# Minibinder design against a LytR family transcriptional regulator

The target is a LytR family transcriptional regulator from the Terrabacteria group.

Target sequence: MRDLAAALFYDPQVKSEGASVEVRSAGARNGVAQSVADRLTERAFVVSNVTDGATGRSAVLVRNGSKRYTANALALQLGGLPVDTLPSGELSSADIVVRVGSDFRGLATDLAR

Starting binder: SPPPEPLTPAERRIMATALRFIRWELEQALAEPDPEERRRRIARSIRYYRRALEFLRGRELGEEVERLLRAYEAAAAQ

Modelled complex:
């Protein structure tokens, strides 16, 4: 289990994409979105901002396919989140939005333990 | 060391996410219009994912893993 997750995370394409990440609280308890941001920063993701938004389910939201390896690595690291298209009309200065809702269960390494 | 344990529900969800990514990677490689880039992407995916897929086949998610392994084998034969 741990070896597979490590192999999938070790992807040179993630590094080359240079993606920025916004972590957006969407109904999560106070502090959870910031904790997610801190843990992603520890894993070398570039978290550019932490915000609050409309209530929703946890997901990794992308504009298009240009940062797909980073989006998929985030989904894996965050305990198996869906990857969806950022809805029309939602704005972010970041390449990827990690939406953290009340359904968020934890990071992959914490859950796999 | 002890024998392998079954996947927990959380581990199953994480691995299903990994399989979805691996399937997406194959789909993108097959859709690549440049034949040389397509071959490079398939070869890279085989190098990184075939052994991980074989590992999962021996544990859980069997039908999906079997389909994905067959798809990679077919792609490699072209």
């Amino acid at each position: 289990m741990r070896d597979l997750a490590a192999a999938l995370f070790y992807d040179p394409q993630v590094k080359s994409e240079g993606a920025s990440v916004e972590v957006r609280s969407a109904g999560a308890r106070n502090g959870v979105a910031q904790s997610v941001a801190d843990r992603l920063t520890e894993r070398a993701f570039v978290v550019s901002n932490v915000t609050d938004g409309a209530t929703g389910r946890s997901a990794v939201l992308v504009r298009n396919g240009s940062k797909r390896y980073t989006a998929n690595a985030l989904a894996l690291q965050l305990g198996g989140l869906p990857v969806d298209t950022l809805p029309s009309g939602e704005l972010s200065s970041a390449d990827i939005v990690v939406r953290v809702g009340s359904d968020f269960r934890g990071l992959a390494t914490d859950l796999a333990r | 060391s002890p024998p392998p344990e079954p996947l927990t529900p959380a581990e199953r969800r994480i691995m299903a996410t990994a399989l979805r990514f691996i399937r997406w990677e194959l789909e993108q490689a097959l859709a690549e219009p440049d034949p040389e880039e397509r071959r490079r992407r398939i070869a890279r995916s085989i190098r990184y994912y075939r052994r991980a897929l074989e590992f999962l086949r021996g544990r859980e998610l069997g039908e999906e893993v079997e389909r994905l392994l067959r798809a990679y084998e077919a792609a490699a034969a072209q």

All structures here are models, and every effect on binding is a computed estimate that has not been tested in the lab.

## Helix 1 and the contact with target L4

The mutant I14W/F21L ranks worse than the starting binder, which serves as the first template. Both changes fall in the binder's helix 1, where I14 lies against target G79 and A108, and F21 against target Y69 and N72. The mutant cannot be placed reliably on the target. Tryptophan may be too bulky for the first site, or leucine too small for the second.

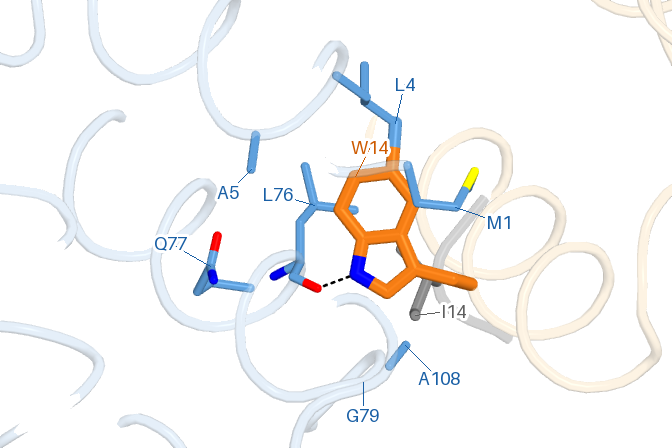
I14W near target L76, G79 and A108, with the old side chain in gray, the new one in orange and target residues in blue. The close-ups each come from a single predicted structure, whose polar contacts are dashed; the text goes by what most predictions agree on, which may be fewer bonds.

L56W, in the binder's helix 2, is predicted to be harmful. The template's leucine makes a hydrophobic contact with target L4, whereas the tryptophan mutant has no dependable binding position. The larger ring may not fit where leucine does.

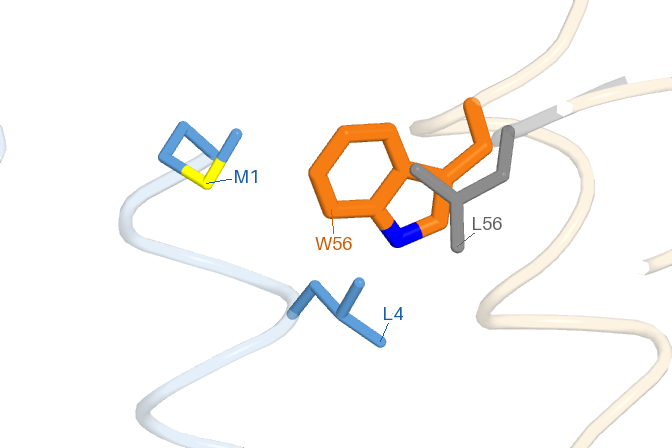
L56W overlaid on the template's pose, beside target M1 and L4.

## The surface around target Y69 and N72

F21Y is expected to hurt. It adds only a hydroxyl to the ring that rests on target Y69 and N72, yet the modeled placement becomes uncertain. One possible reason is that the hydroxyl is costly to bury without a hydrogen-bond partner.

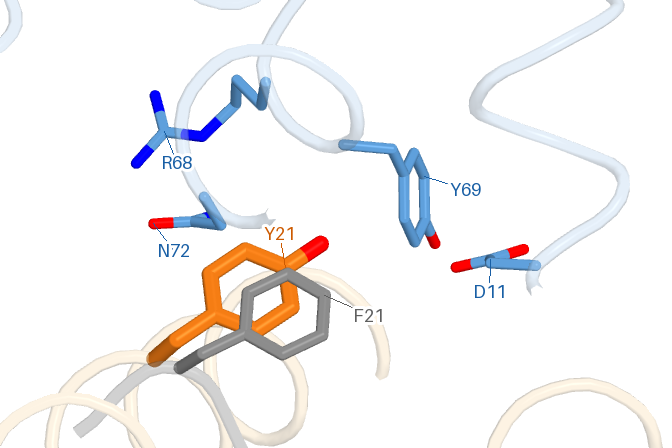
F21Y overlaid on the template's pose, with target R68, Y69 and N72.

F21W/R41D is a predicted loss. Binder R41, in helix 2, has no lasting contact with the target, so enlarging the ring next to target Y69 and N72 is the more obvious suspect. The mutant gives no trustworthy complex, however, and the charge reversal could also contribute.

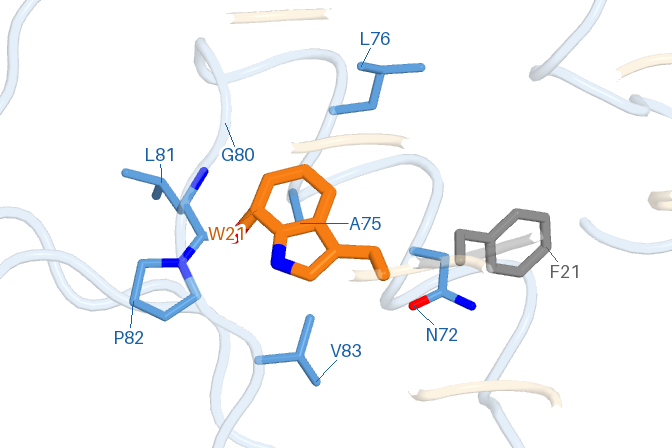
F21W with target N72, A75, L76 and L81.

L7K/R20P/F21I/E25R ranks worse. In the template, binder loop residue L7 touches target M1, R20 only grazes target L81, F21 covers target Y69 and N72, and E25 hydrogen-bonds to Y69. The mutant's placement is too uncertain to show what replaces these contacts. Proline in the middle of helix 1 could be enough to disrupt them, since it lacks the backbone NH that a helix needs.

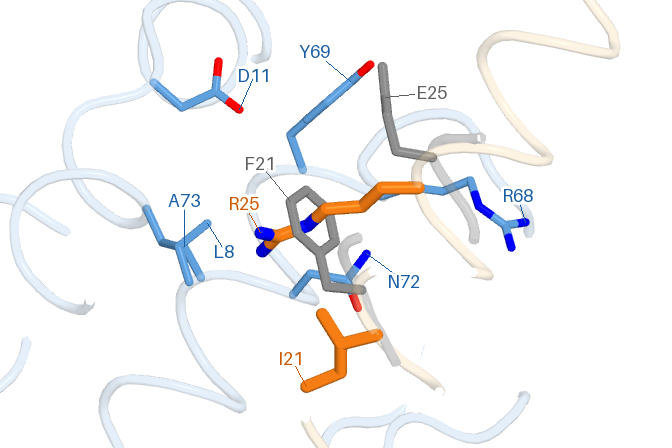
E25R and F21I overlaid on the template's pose, near target R68, Y69 and N72.

## Helix 2 and the target's N-terminal segment

E25L/F55M is a large predicted gain and becomes the template. Binder L25 gives up the glutamate's hydrogen bond to target Y69 but stays against that residue, whose ring plausibly suits a nonpolar neighbor. In helix 2, M55 reaches target D3, where F55 had no stable contact. Binder A18 and I22 also pick up target L4, and F21 picks up target L8. This suggests a closer hydrophobic fit, though the credit cannot be divided between the changes.

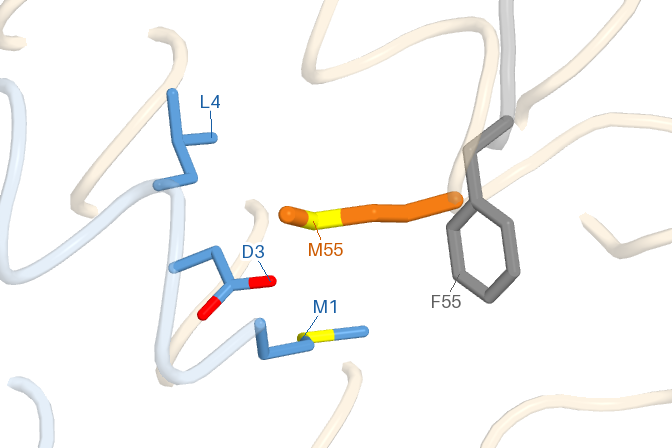
F55M beside target M1, D3 and L4, with the old binder overlaid on the new pose.

W24V/R41N/R51N/M55F is predicted to bind far worse. It removes the binder tryptophan that lies along target R68 and the methionine that meets target D3, while neither replaced arginine has a consistent target partner. No convincing complex emerges. Valine offers little of the flat surface that an indole presents to an arginine, which may be part of the cost.

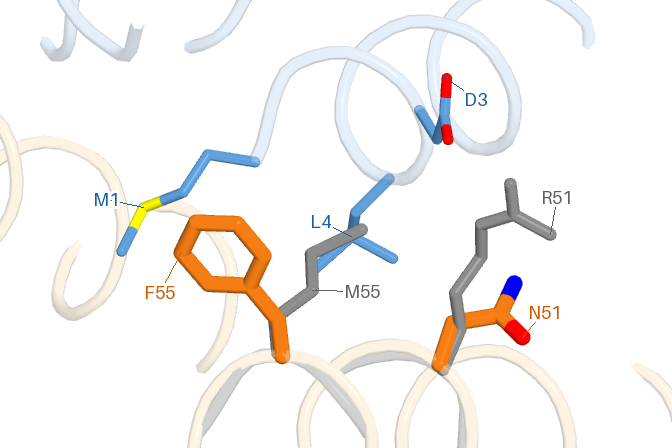
R51N and M55F overlaid on the template's pose, near target M1, D3 and L4.

E11R/T17S/Y48W/R51I is a large predicted loss. In the template, binder E11 contacts target M1, T17 contacts target L76, and Y48 lies over target A7 and D11, with R51 making no regular contact. Three interface side chains change together and the binding position is left unresolved, so the cause is unclear.

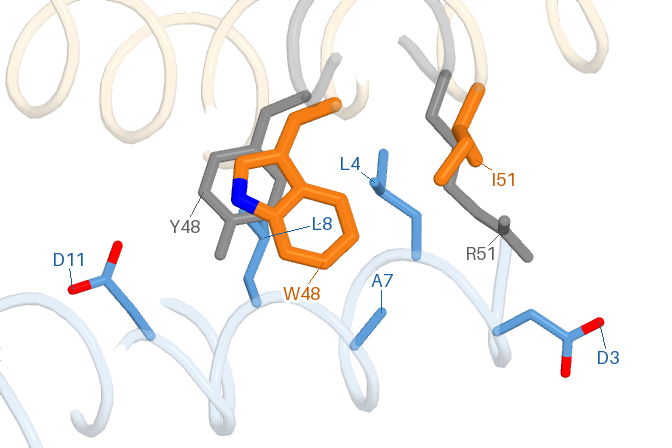
Y48W and R51I with target L4, A7, L8 and D11.

S45T/M55F ranks worse. Binder position 45 makes no lasting target contact as either serine or threonine. The restored F55 touches target M1 and L4 in place of D3, and binder E11 gains contact with target R113, including a backbone hydrogen bond. However, binder A18 and I22 lose target L4, and F21 loses target L8. These are the contacts that arrived with E25L/F55M, hinting that methionine lets helix 1 sit closer, although an effect of S45T is not excluded.

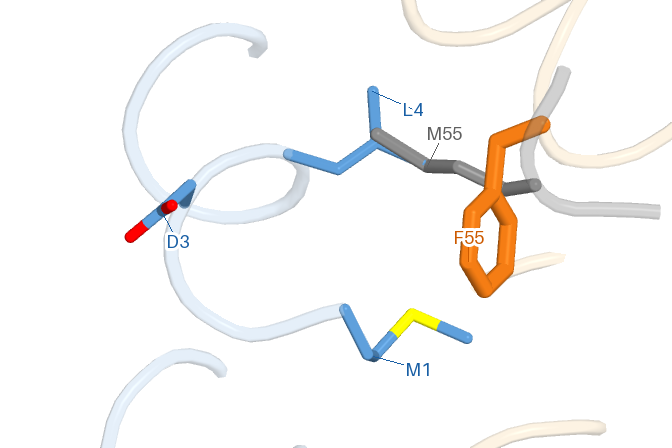
M55F next to target M1, D3 and L4.

## Around target D11

Y48K is predicted to be helpful and is carried forward. The binder's tyrosine lay over target A7 and D11, whereas lysine forms a salt bridge with D11. A positive, flexible side chain probably suits this carboxylate better than an aromatic ring does. Binder E11 also gains contact with target A112 and a hydrogen bond to the backbone of R113. The gain comes despite binder R44 losing its own salt bridge to target D11, A18 leaving target L4, and M55 leaving target D3.

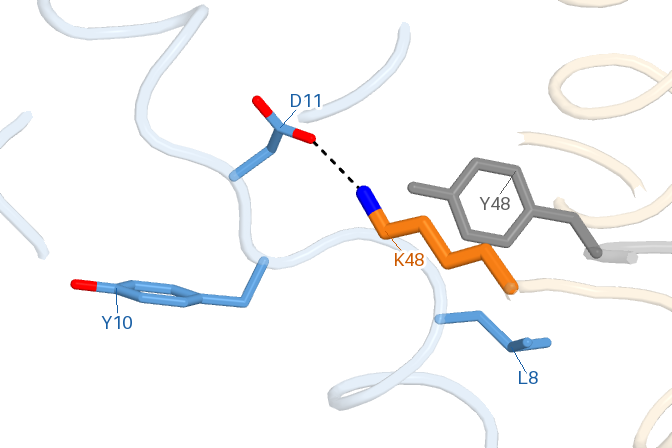
Y48K with target L8, Y10 and D11, the old binder overlaid on the new pose.

M15F/L25M/K48L/Y49H ranks far worse. In helix 1, F15 makes fuller contact with target M1 than methionine did and adds target L4, while M25 stays on target Y69. In helix 2, L48 cannot form the salt bridge and only brushes target A7 and D11, and H49 drops the tyrosine's contact with target L8. Binder A10 and E11 also lose their contacts with target L111, A112 and R113. These losses plausibly outweigh anything gained at position 15.

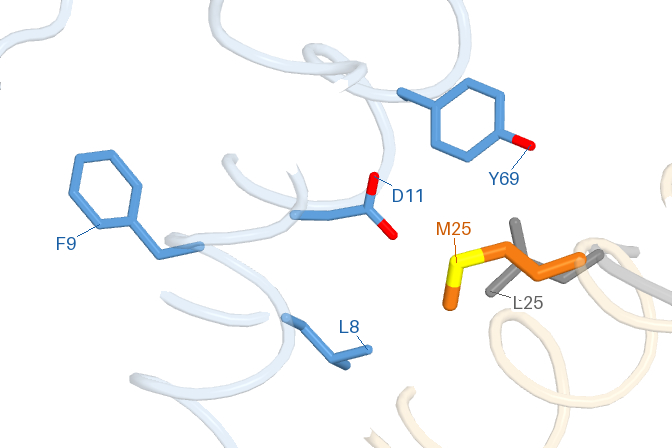
L25M with target L8, F9, D11 and Y69.

## Target G79, G80 and the C-terminal tail

E11R/R13S is predicted to bind worse. Binder R11 keeps the contact with target M1, but its hydrogen bond goes to the backbone of target A112 instead of R113. Binder S13 hydrogen-bonds to the backbone of target G79 and G80, which the arginine only skimmed. The contacts do not readily explain the loss.

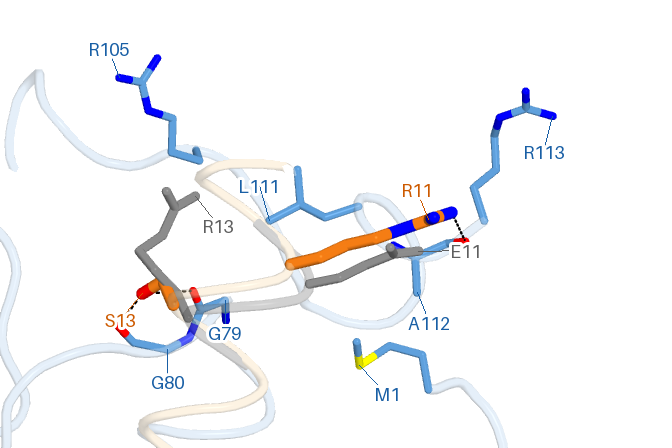
E11R and R13S near target G79, G80, A112 and R113.

T17S is expected to hurt badly. The binder's threonine sits against target A75, L76 and G80, and serine keeps L76 and G80 but loses A75. The two side chains differ by just a methyl group, which probably fills a small hydrophobic space here. This change may also have contributed to the result for E11R/T17S/Y48W/R51I.

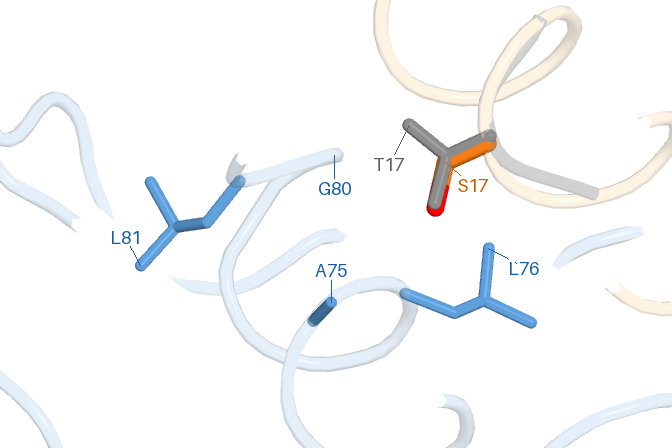
T17S with target A75, L76, G80 and L81.

E11R/I14A/A18L/A52I is predicted to bind much worse, and the mutant has no well-defined position on the target. It replaces binder E11, which hydrogen-bonds to the target's tail, and shortens I14, which spans target G79 and A108. It also enlarges binder A18 and A52, which face target L76 and L4 respectively. A gap at one site and crowding at the others is a reasonable guess.

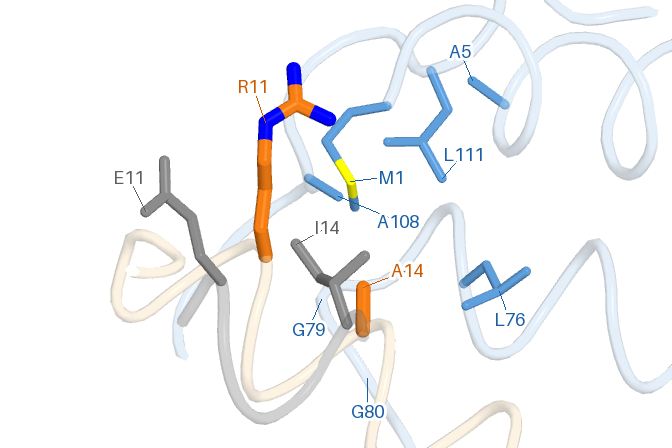
I14A and E11R near target M1, G79, A108 and L111.

## Helix 1 along target L4 and L76

M15Y/L25M/L30K/I46Q ranks better and becomes the template. Binder M15 had only a glancing contact with target M1, whereas Y15 settles against target L4, and binder A18 regains L4 as well. M25 lies on target Y69 as leucine did. Binder positions 30 and 46 have no persistent target contact before or after becoming polar. The aromatic ring against L4 is an attractive explanation, but this mutant alone cannot establish it.

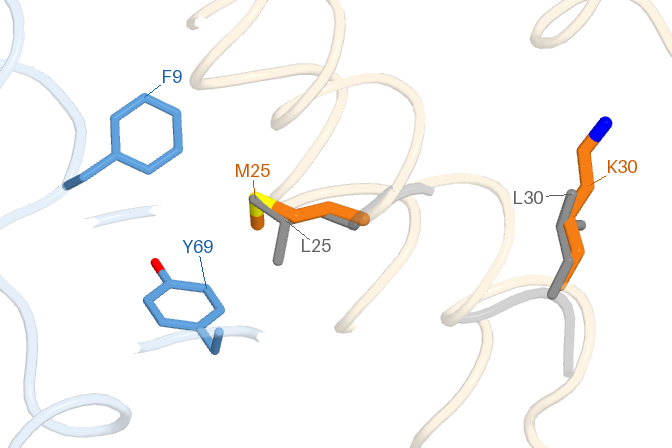
L25M and L30K with target F9 and Y69.

E11W/A18F/R51D/M55N is predicted to be very harmful. In the template, binder A18 fits against target L4 and L76, and M55 now touches L4 too. Binder E11 makes only light contact with target A112, and R51 has no regular partner. The mutant cannot be positioned with any certainty. Phenylalanine may overfill the alanine's site, and asparagine is a poor chemical match for the target's leucine.

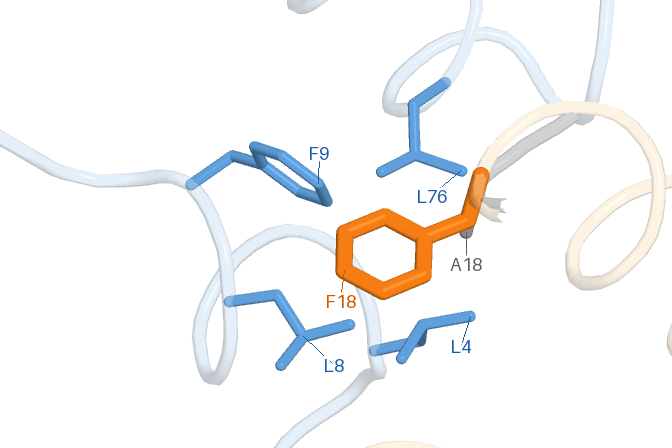
A18F overlaid on the template's pose, among target L4, L8, F9 and L76.

T17S/I22L ranks much worse and yields no reliable model of the complex. Binder T17 contacts target A75, L76 and G80, while I22 is only just within reach of target L8. Since T17S alone was a large predicted loss on an earlier template, it is the likelier cause, and the effect of I22L remains unknown.

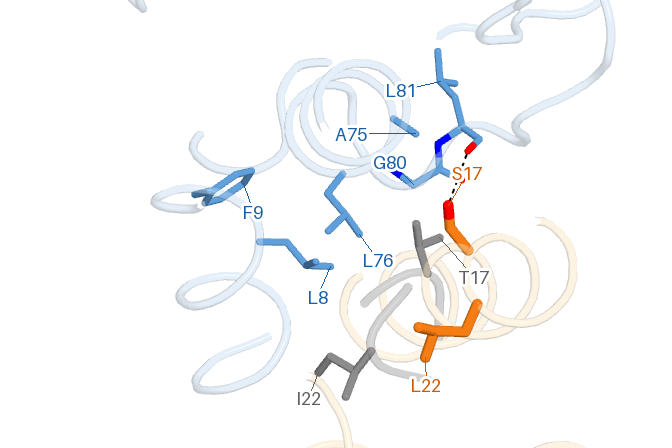
T17S and I22L near target L8, A75, L76 and G80.

Y15M is a large predicted loss. The binder's methionine contacts target M1 in place of the tyrosine's contact with L4. Binder E11 also meets target M1, and binder R13 comes close to target R105, where the like charges may repel. This single reversion shows that the template's ranking depends on Y15, probably because the ring covers L4 and helps set the position of helix 1.

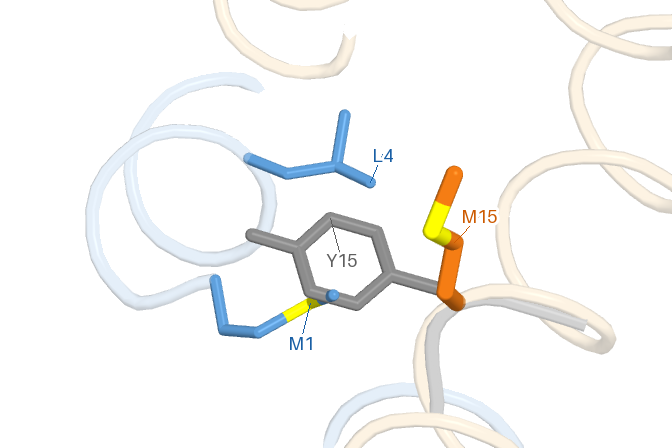
Y15M beside target M1 and L4.

## The interface as a whole

The best design is the template that accumulates E25L/F55M, Y48K and M15Y/L25M/L30K/I46Q. It ranks far better than the starting binder, and its interface is modeled with confidence.

Final binder: SPPPEPLTPAERRIYATALRFIRWMLEQAKAEPDPEERRRRIARSQRKYRRALEMLRGRELGEEVERLLRAYEAAAAQ

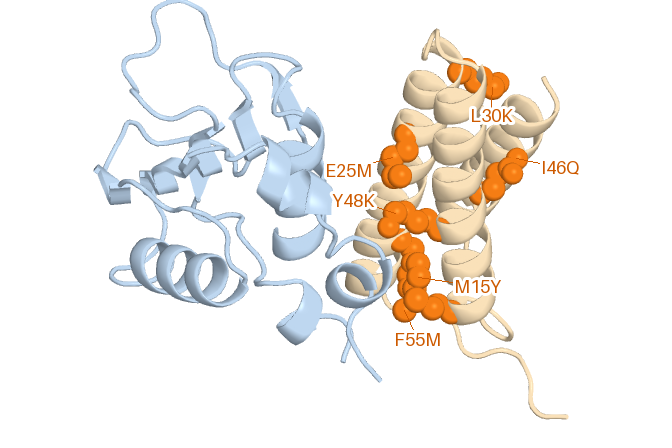
The final complex, with the target in pale blue, the binder in pale orange and the side chains that differ from the start as orange spheres.

The predictions favor a mostly nonpolar face on the binder's helix 1, with side chains closely matched to the available space. Single changes support threonine at 17 against target A75, L76 and G80, tyrosine at 15 against target L4, and phenylalanine at 21 against target Y69, N72 and A73. Evidence from combined changes is weaker, but favors keeping isoleucine at 14 over target G79 and A108, alanine at 18 against target L4 and L76, and tryptophan at 24 along target R68 and Y69. Both leucine and methionine at 25 appear in improved designs, lying on target Y69. At the edge of this face, binder R13 hydrogen-bonds to the backbone of target G79.

From helix 2, the predictions favor positive charge facing target D11, supplied by binder K48 together with R44. They also lean toward a flexible hydrophobic methionine at 55, beside target L4.

The changes that the predictions most clearly disfavor are trimming T17 to serine, returning Y15 to methionine, adding a hydroxyl to F21 and enlarging L56 to tryptophan. Other replacements of F21, larger residues at 18, arginine at 11 and loss of the charge at 48 also look best avoided, though each appears only alongside other changes.